Designing a minibinder against a WYL domain-containing protein

An exposed β-strand poses a mixed chemical problem. Its backbone offers hydrogen bonds that water can also supply, while its side chains set oily surfaces next to charged ones. The site considered here, on a WYL domain-containing protein from Eubacteriales, is built mostly from strands and has this mixed character.

The target sequence: MHRVMIDVLARFESGRIRPMQVIWHDGRKYGIDKVLDVRRAASKSGGSAIRYTCLIAQRQVPLYFDEWENVWWCDSEES

The starting minibinder, 85 residues long: NSNPSGILIYIKNSPNFVILMVFFEADSGDIDITVEVRDKKTGKRKTEKDYVKKEDHEGLSEEKTFEKSEKKASKIAKKLIKELQ

Predicted starting complex, target first:
């Protein structure tokens, strides 16, 4: 597992951040259909963060946000 | 971007910097832009504000308004990156 840094477009609503779109490093944009769960968690690539379990293209995808560093990432399997 | 529920936040990550862009439509109708760039190695930050006047974006689609605003924010980000180096 390694951390893949991503760009994220979000809304700030009612005191909460709601992620809306992921921009992958190749420039592809992935809309977030729904946020299924939000909790503090450690990602498998390391580091404690807020985990947003998102529905993207009918798949559950955990996105991690570090409030201190203002960065988003996801975990990826190395091949 | 004309998001009716408020503030739009765009976080971009590059190898050496984190770029935070914040956009919201003010009461005047202007799009307020705030850009913060942080150097990942040093932790140093710089922030700059700008705006898109109401008359320059009214009549544009939401997507075009965001494109215009993000273009301005990107120019600011490049400037701030140079100032941090």
């Amino acid at each position: 597992m390694h951390r893949v840094m991503i760009d994220v477009l979000a809304r700030f609503e009612s005191g909460r951040i709601r992620p809306m779109q992921v921009i992958w490093h190749d420039g592809r944009k992935y809309g977030i259909d729904k946020v299924l769960d939000v909790r503090r968690a450690a990602s498998k690539s390391g580091g404690s963060a807020i985990r947003y379990t998102c529905l993207i293209a009918q798949r559950q995808v955990p996105l991690y946000f570090d409030e201190w560093e203002n960065v988003w990432w996801c975990d990826s399997e190395e091949s | 971007n004309s998001n009716p529920s408020g503030i739009l936040i765009y976080i971009k990550n590059s190898p050496n910097f984190v770029i935070l862009m914040v956009f919201f439509e003010a009461d005047s109708g202007d799009i307020d832009i705030t850009v913060e760039v942080r150097d990942k190695k040093t932790g140093k930050r710089k922030t700059e504000k700008d705006y898109v006047k109401k008359e320059d974006h009214e009549g544009l689609s939401e997507e075009k308004t965001f494109e215009k605003s993000e273009k301005k924010a990107s120019k600011i980000a490049k400037k701030l990156i140079k100032e941090l180096q």

All structures and changes in binding described here are computed, not measured. In the starting model, the binder's first strand pairs with the target backbone at V8, A10 and F12. Each trial alters the parent sequence, meaning the best design so far. Residues belong to the binder unless identified as the target's.

1. N13, in the first strand, rests against target M5 and hydrogen-bonds through its backbone to target D7. Does N13R deserve priority among binders to make? No, predicted binding falls sharply. The variant has no reliable placement on the target. A long, charged arginine may fit poorly where the compact asparagine sits, even with an acidic target residue nearby.

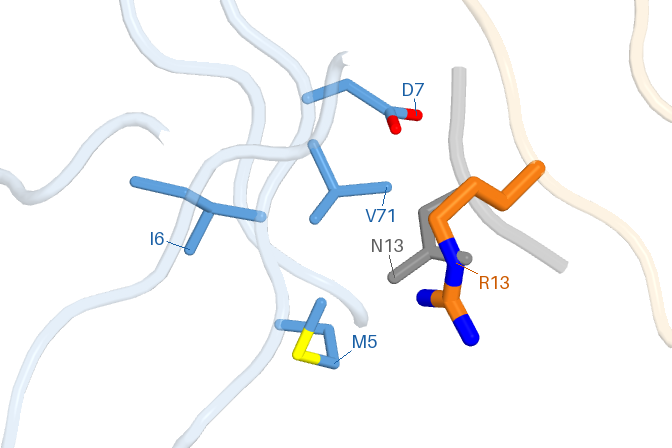
N13R beside target M5, I6, D7 and V71, with the old side chain in gray, the new one in orange and target residues in blue. The close-ups each come from a single predicted structure, whose polar contacts are dashed; the text counts only contacts that most of the models share.

2. I11, also in the first strand, pairs with the backbone of target V8 and nestles against target F65, N70 and W72. How does I11E compare with the parent sequence? It is predicted to underperform by a wide margin. No convincing complex emerges, probably because burying a carboxylate against two aromatic rings strips it of water without offering a compensating charge.

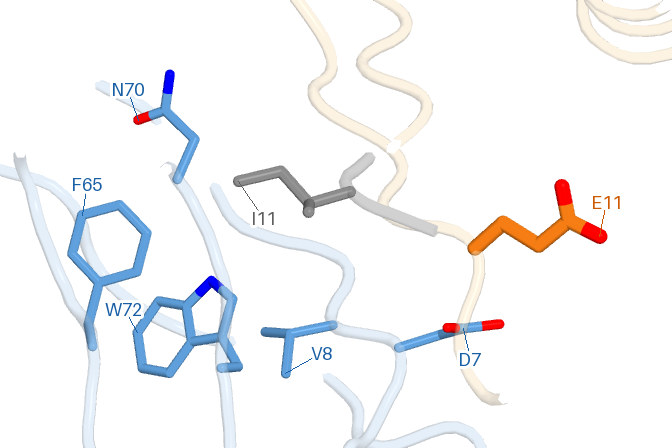
I11E overlaid on the parent's pose, with target V8, F65, N70 and W72.

3. I11V shortens that same side chain, while V18I enlarges a second-strand residue that touches target V71. Does the pair leave binding better or worse? Worse, according to the prediction. I18 still meets target V71, and V11 keeps its backbone bond and its contact with target W72, but loses target F65 and N70. Underfilling this patch is a plausible cause, though neither substitution is tested alone.

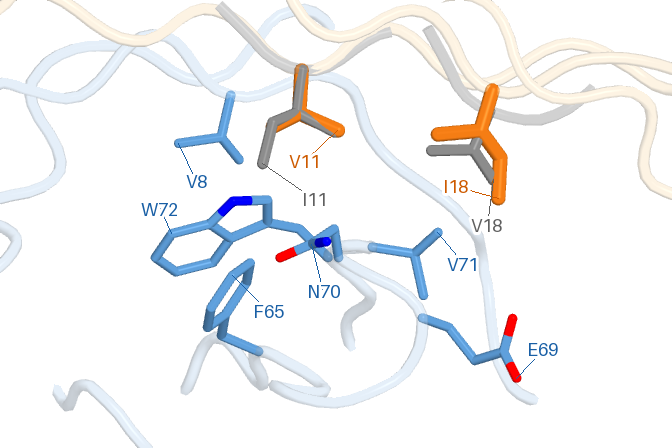
I11V and V18I with target F65, N70, V71 and W72.

4. Y10, in the first strand, covers target V8, L9 and I23, and F66 in the helix also leans on target L9. Is the variant with Y10T and F66S predicted to bind more strongly? No, it appears to bind far more weakly. Its position on the target is uncertain. Exchanging two rings for small polar groups presumably removes much of the cover for this hydrophobic surface.

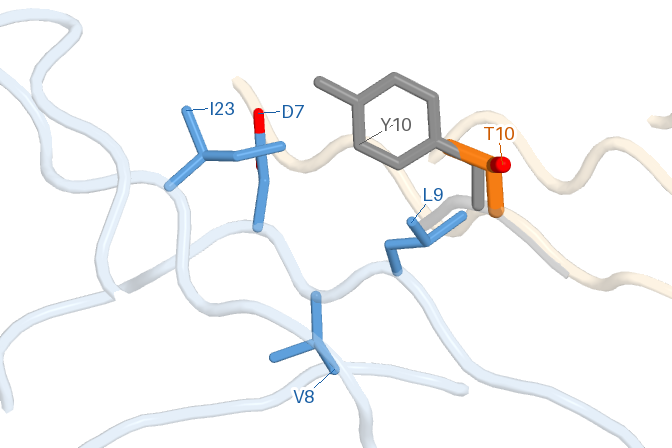
Y10T with target D7, V8, L9 and I23.

5. Y10I alone replaces the ring over target V8, L9 and I23 with a branched aliphatic group. Would it bind more tightly or more loosely than the parent sequence? More loosely, the model suggests. There is no dependable bound structure to inspect, but hydrophobicity alone seems insufficient here. A flat ring may span the three target side chains better than isoleucine can.

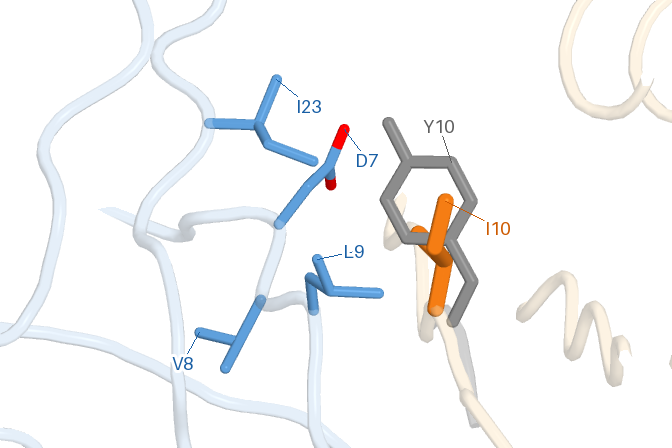
Y10I beside target D7, V8, L9 and I23.

6. L8M changes a first-strand residue that only grazes target L9, A10, R11 and M20, and F66P removes the helix's ring from target L9. What is the expected outcome? Binding is likely impaired relative to the parent sequence. The new contacts cannot be assigned with confidence. Proline lacks a backbone NH and could disturb the helix, although the methionine may also contribute.

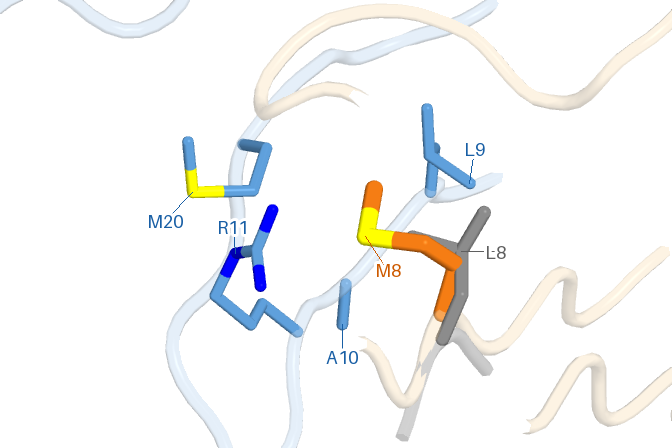
L8M with target L9, A10, R11 and M20.

7. Y10L and I11D alter the residues facing the target's aliphatic and aromatic patches, respectively. R38Y replaces a third-strand arginine that holds target E69 through packing, a salt bridge and a hydrogen bond to its backbone. Should this combination be prioritized? No, computed binding drops steeply. No trustworthy arrangement is found. Aspartate may pay the same burial penalty as glutamate at position 11, compounded by losing the ring at 10 and the charge at 38.

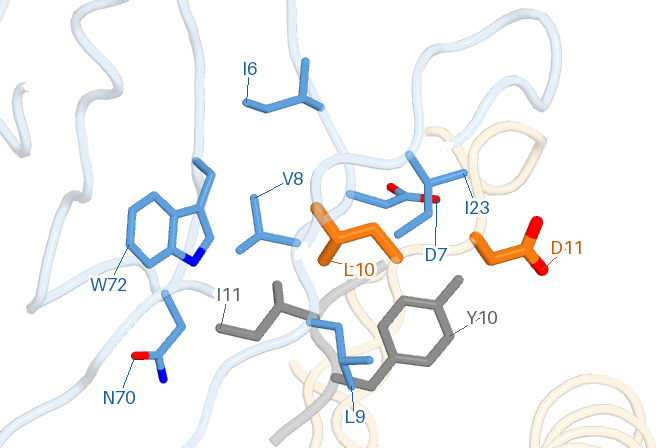
Y10L and I11D overlaid on the parent's pose, with target V8, L9, I23, N70 and W72.

8. I9 pairs with the backbone of target A10, I11 meets the aromatic patch, and R38 engages target E69. How do I9E, I11R and R38K together measure up to the parent sequence? They are predicted to fall far short. The model settles on no clear binding mode. Lysine preserves the positive charge at 38, so the two charges added to the pairing strand are the likelier, though unproven, cause.

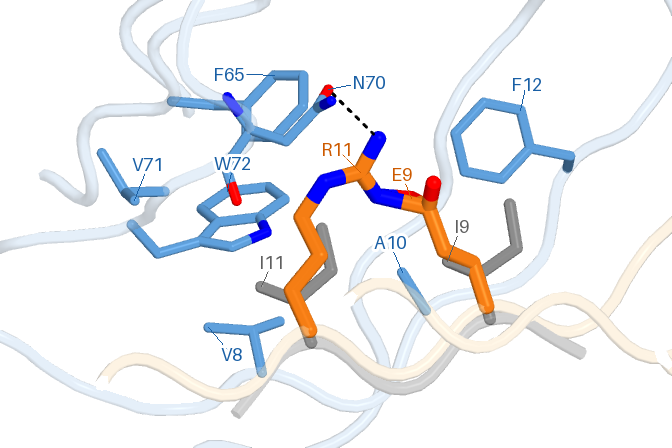
I11R and I9E with target V8, A10, F12, F65 and W72.

9. Y10W enlarges the ring lying across target V8, L9 and I23. Is binding better or worse for it? The prediction is worse. W10 still touches target L9 and I23 but no longer target V8. Ring shape therefore seems to matter, with the bulkier indole unable to sit as tyrosine does.

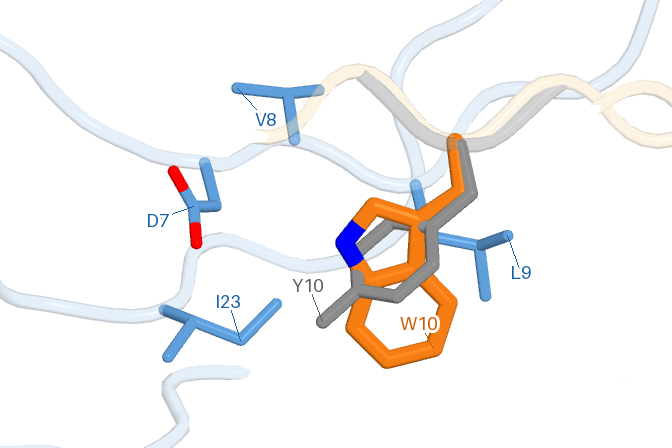
Y10W with target D7, V8, L9 and I23.

10. K12, in the first strand, lies against target D7, and V18 against target V71. Are K12R and V18E predicted to strengthen binding? No, it looks much weaker. The bound geometry is unresolved. Since arginine retains the charge at 12, suspicion falls mainly on placing glutamate against the target's nonpolar valine, but the two effects cannot be separated.

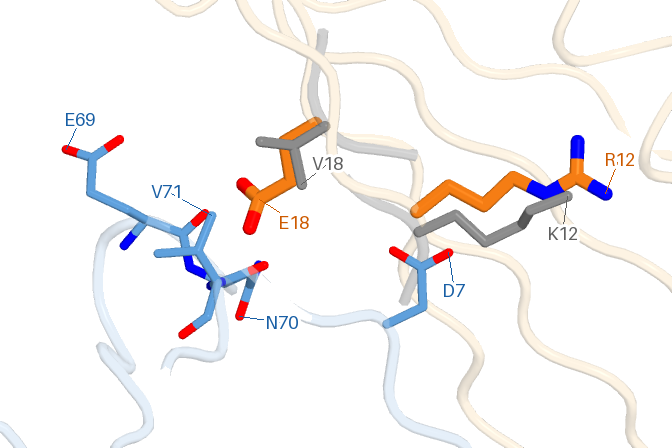
K12R and V18E overlaid on the parent's pose, with target D7, E69, N70 and V71.

11. S5, in a loop, brushes target R11, F12 and E13, while I9 pairs with target A10 and R38 bridges to target E69. Would S5T, I9F and R38E tighten or loosen binding? They are expected to loosen it greatly. No credible docked structure results. Reversing the charge at 38 could turn attraction to target E69 into repulsion, and the share of the other two substitutions is unknown.

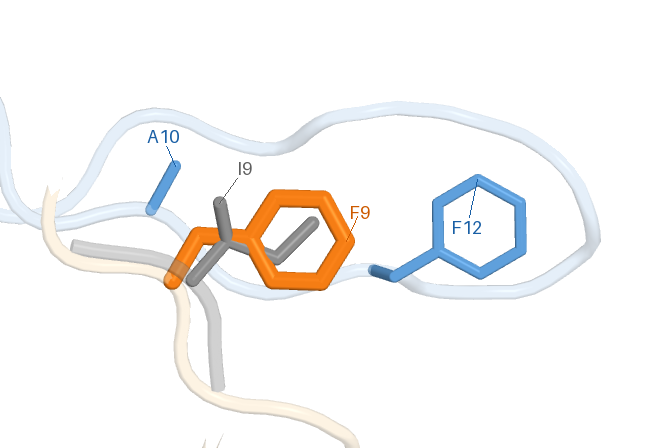
I9F with target A10 and F12.

12. Y10R replaces the ring over target V8, L9 and I23, K12T shortens the neighbor of target D7, and L20I alters a second-strand residue just within reach of target N70. What should be expected? Binding is likely to be severely impaired. The model cannot place this variant with confidence. A charged group over the aliphatic patch is one reasonable explanation, and losing the lysine beside an aspartate is another.

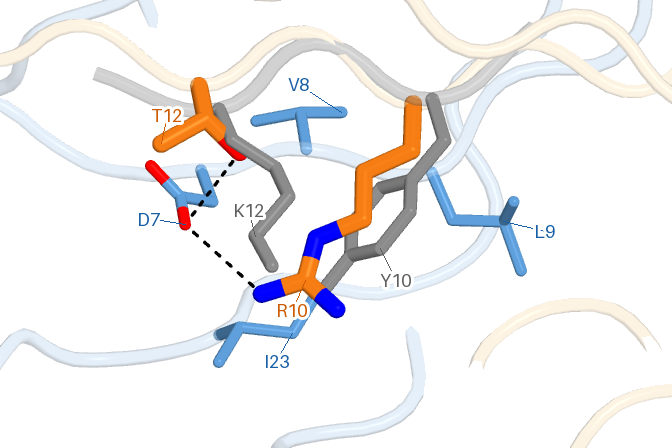
Y10R and K12T with target D7, V8, L9 and I23.

13. Neither M21 in the second strand nor I76 in the helix makes lasting contact with the target. Do M21E and I76V merit priority? Yes, predicted binding rises greatly, and this variant becomes the parent sequence. The new residues make no persistent target contact either, so the contacts do not explain the gain. An indirect effect on the binder's fold is possible.

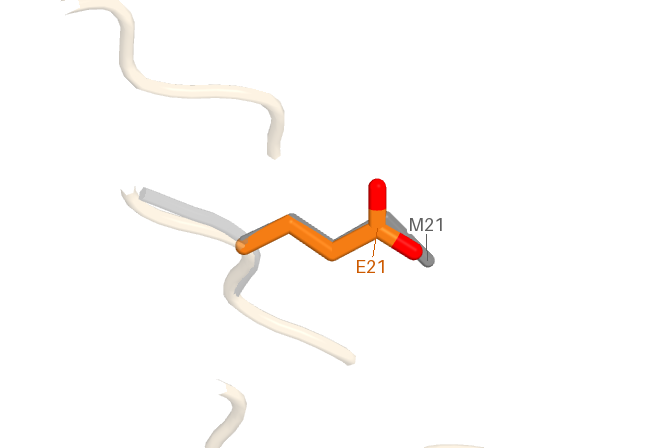
M21E, with no target residue close enough to be drawn.

14. I7, in the first strand, meets target F12 through both side-chain packing and a backbone hydrogen bond. How does I7A compare with the parent sequence? It is predicted to outperform it and is carried forward. A7 keeps the hydrogen bond and gives up the packing, while neighboring L8 now presses against target L9 and M20. The smaller side chain may let the strand settle into a better fit.

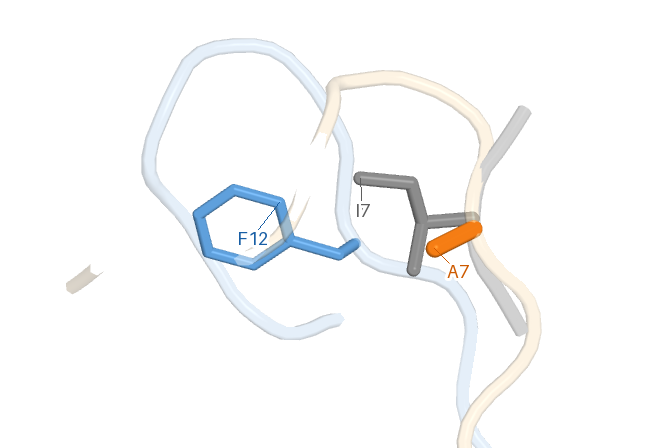
I7A beside target F12.

15. S5 now skims target F12, E13 and S14, whereas F24 in the second strand has no consistent partner on the target. Do S5G and F24K leave binding better or worse? Worse in the model, so the parent sequence stands. Neither new residue holds a target contact. Glycine might loosen the loop, or lysine unsettle the fold, but the contacts offer little explanation.

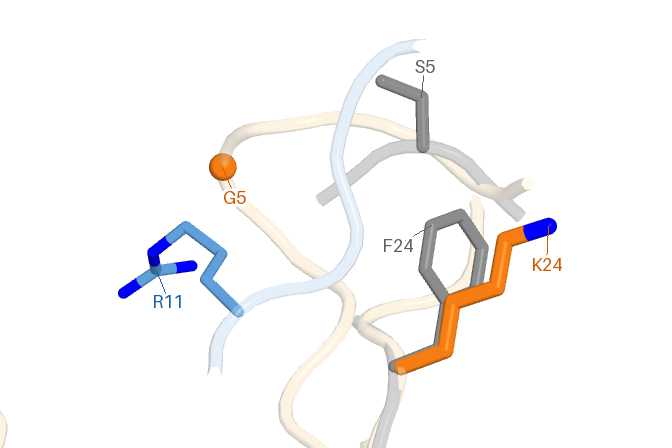
S5G and F24K, with the parent overlaid on the variant's pose and target R11 drawn.

16. Y10 covers target V8, L9 and I23, I11 sits against target F65, N70 and W72, and L20 lightly touches target N70. Is the variant with Y10F, I11Y and L20M predicted to bind more strongly? Yes, it appears to, and all three substitutions are kept. Each position retains its partners, and the backbone bond to target V8 survives. Phenylalanine may suit the nonpolar patch by keeping the ring without its hydroxyl, and Y11 may offer the target's aromatics more surface. No single substitution can be given the credit.

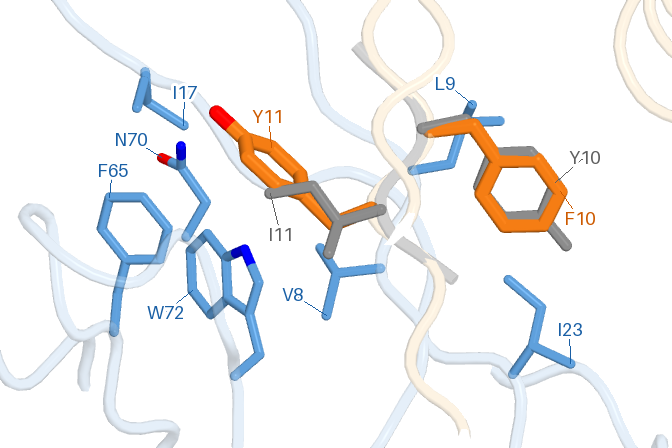
I11Y and Y10F with target V8, L9, I23, F65, N70 and W72.

17. In the parent sequence, loop residue N3 rests on target F12, while A7 and I9 pair with the backbone at target F12 and A10, respectively. Would N3L, A7G and I9W give tighter or looser binding? Looser, by prediction, so they are not kept. Both backbone bonds remain and W9 reaches target F12, but L3 loses its hold. Hydrogen bonds from S5 to target S14 and from G6 to target R11 and F12 also vanish. The bulky tryptophan may displace the binder's N-terminal segment, which an extra glycine could make more mobile.

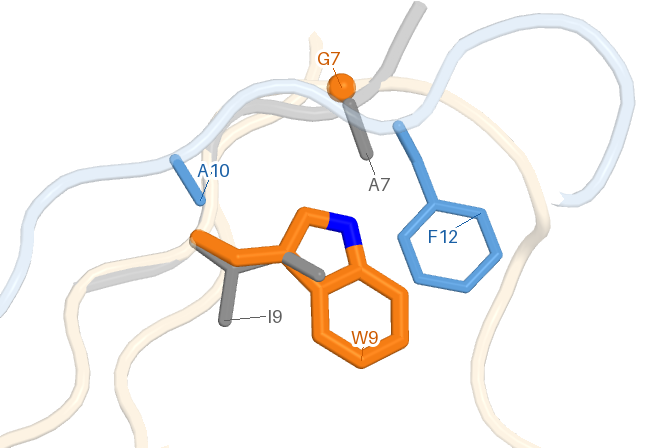
I9W and A7G with target A10 and F12.

The best design overall comes from trial 16. It carries I7A, Y10F, I11Y, L20M, M21E and I76V, has a confidently modelled interface, and is predicted to bind far better than the starting design.

Its sequence: NSNPSGALIFYKNSPNFVIMEVFFEADSGDIDITVEVRDKKTGKRKTEKDYVKKEDHEGLSEEKTFEKSEKKASKVAKKLIKELQ

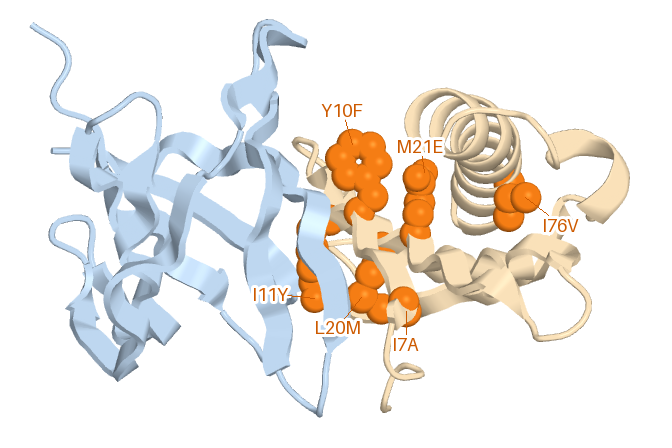
The final complex, with the target in pale blue, the binder in pale orange and side chains that differ from the start as orange spheres.

Against this target, the predictions favor a binder strand whose backbone pairs with target V8, A10 and F12, here through positions 11, 9, 7 and 6. Two side chains on that strand appear central. Position 10 does best with a single aromatic ring over target V8, L9 and I23, and position 11 with a sizeable uncharged residue, isoleucine or tyrosine, against target F65, N70 and W72. Alanine is preferred to isoleucine at 7, apparently helping L8 reach target L9 and M20.

Around this core, the favored design keeps K12 and N13 by target D7, nonpolar V18 on target V71, F66 on target L9, and positively charged R38 opposite target E69. Of these, only N13 is varied alone. E21 and V76 are worth retaining as a pair, although they make no stable contact with the target. The predictions argue against isoleucine or tryptophan at 10, glutamate at 11 and arginine at 13. Less directly, the combined substitutions warn against other charges on the hydrophobic patches, an acid facing target E69, and changes that cost the N-terminal segment its hydrogen bonds.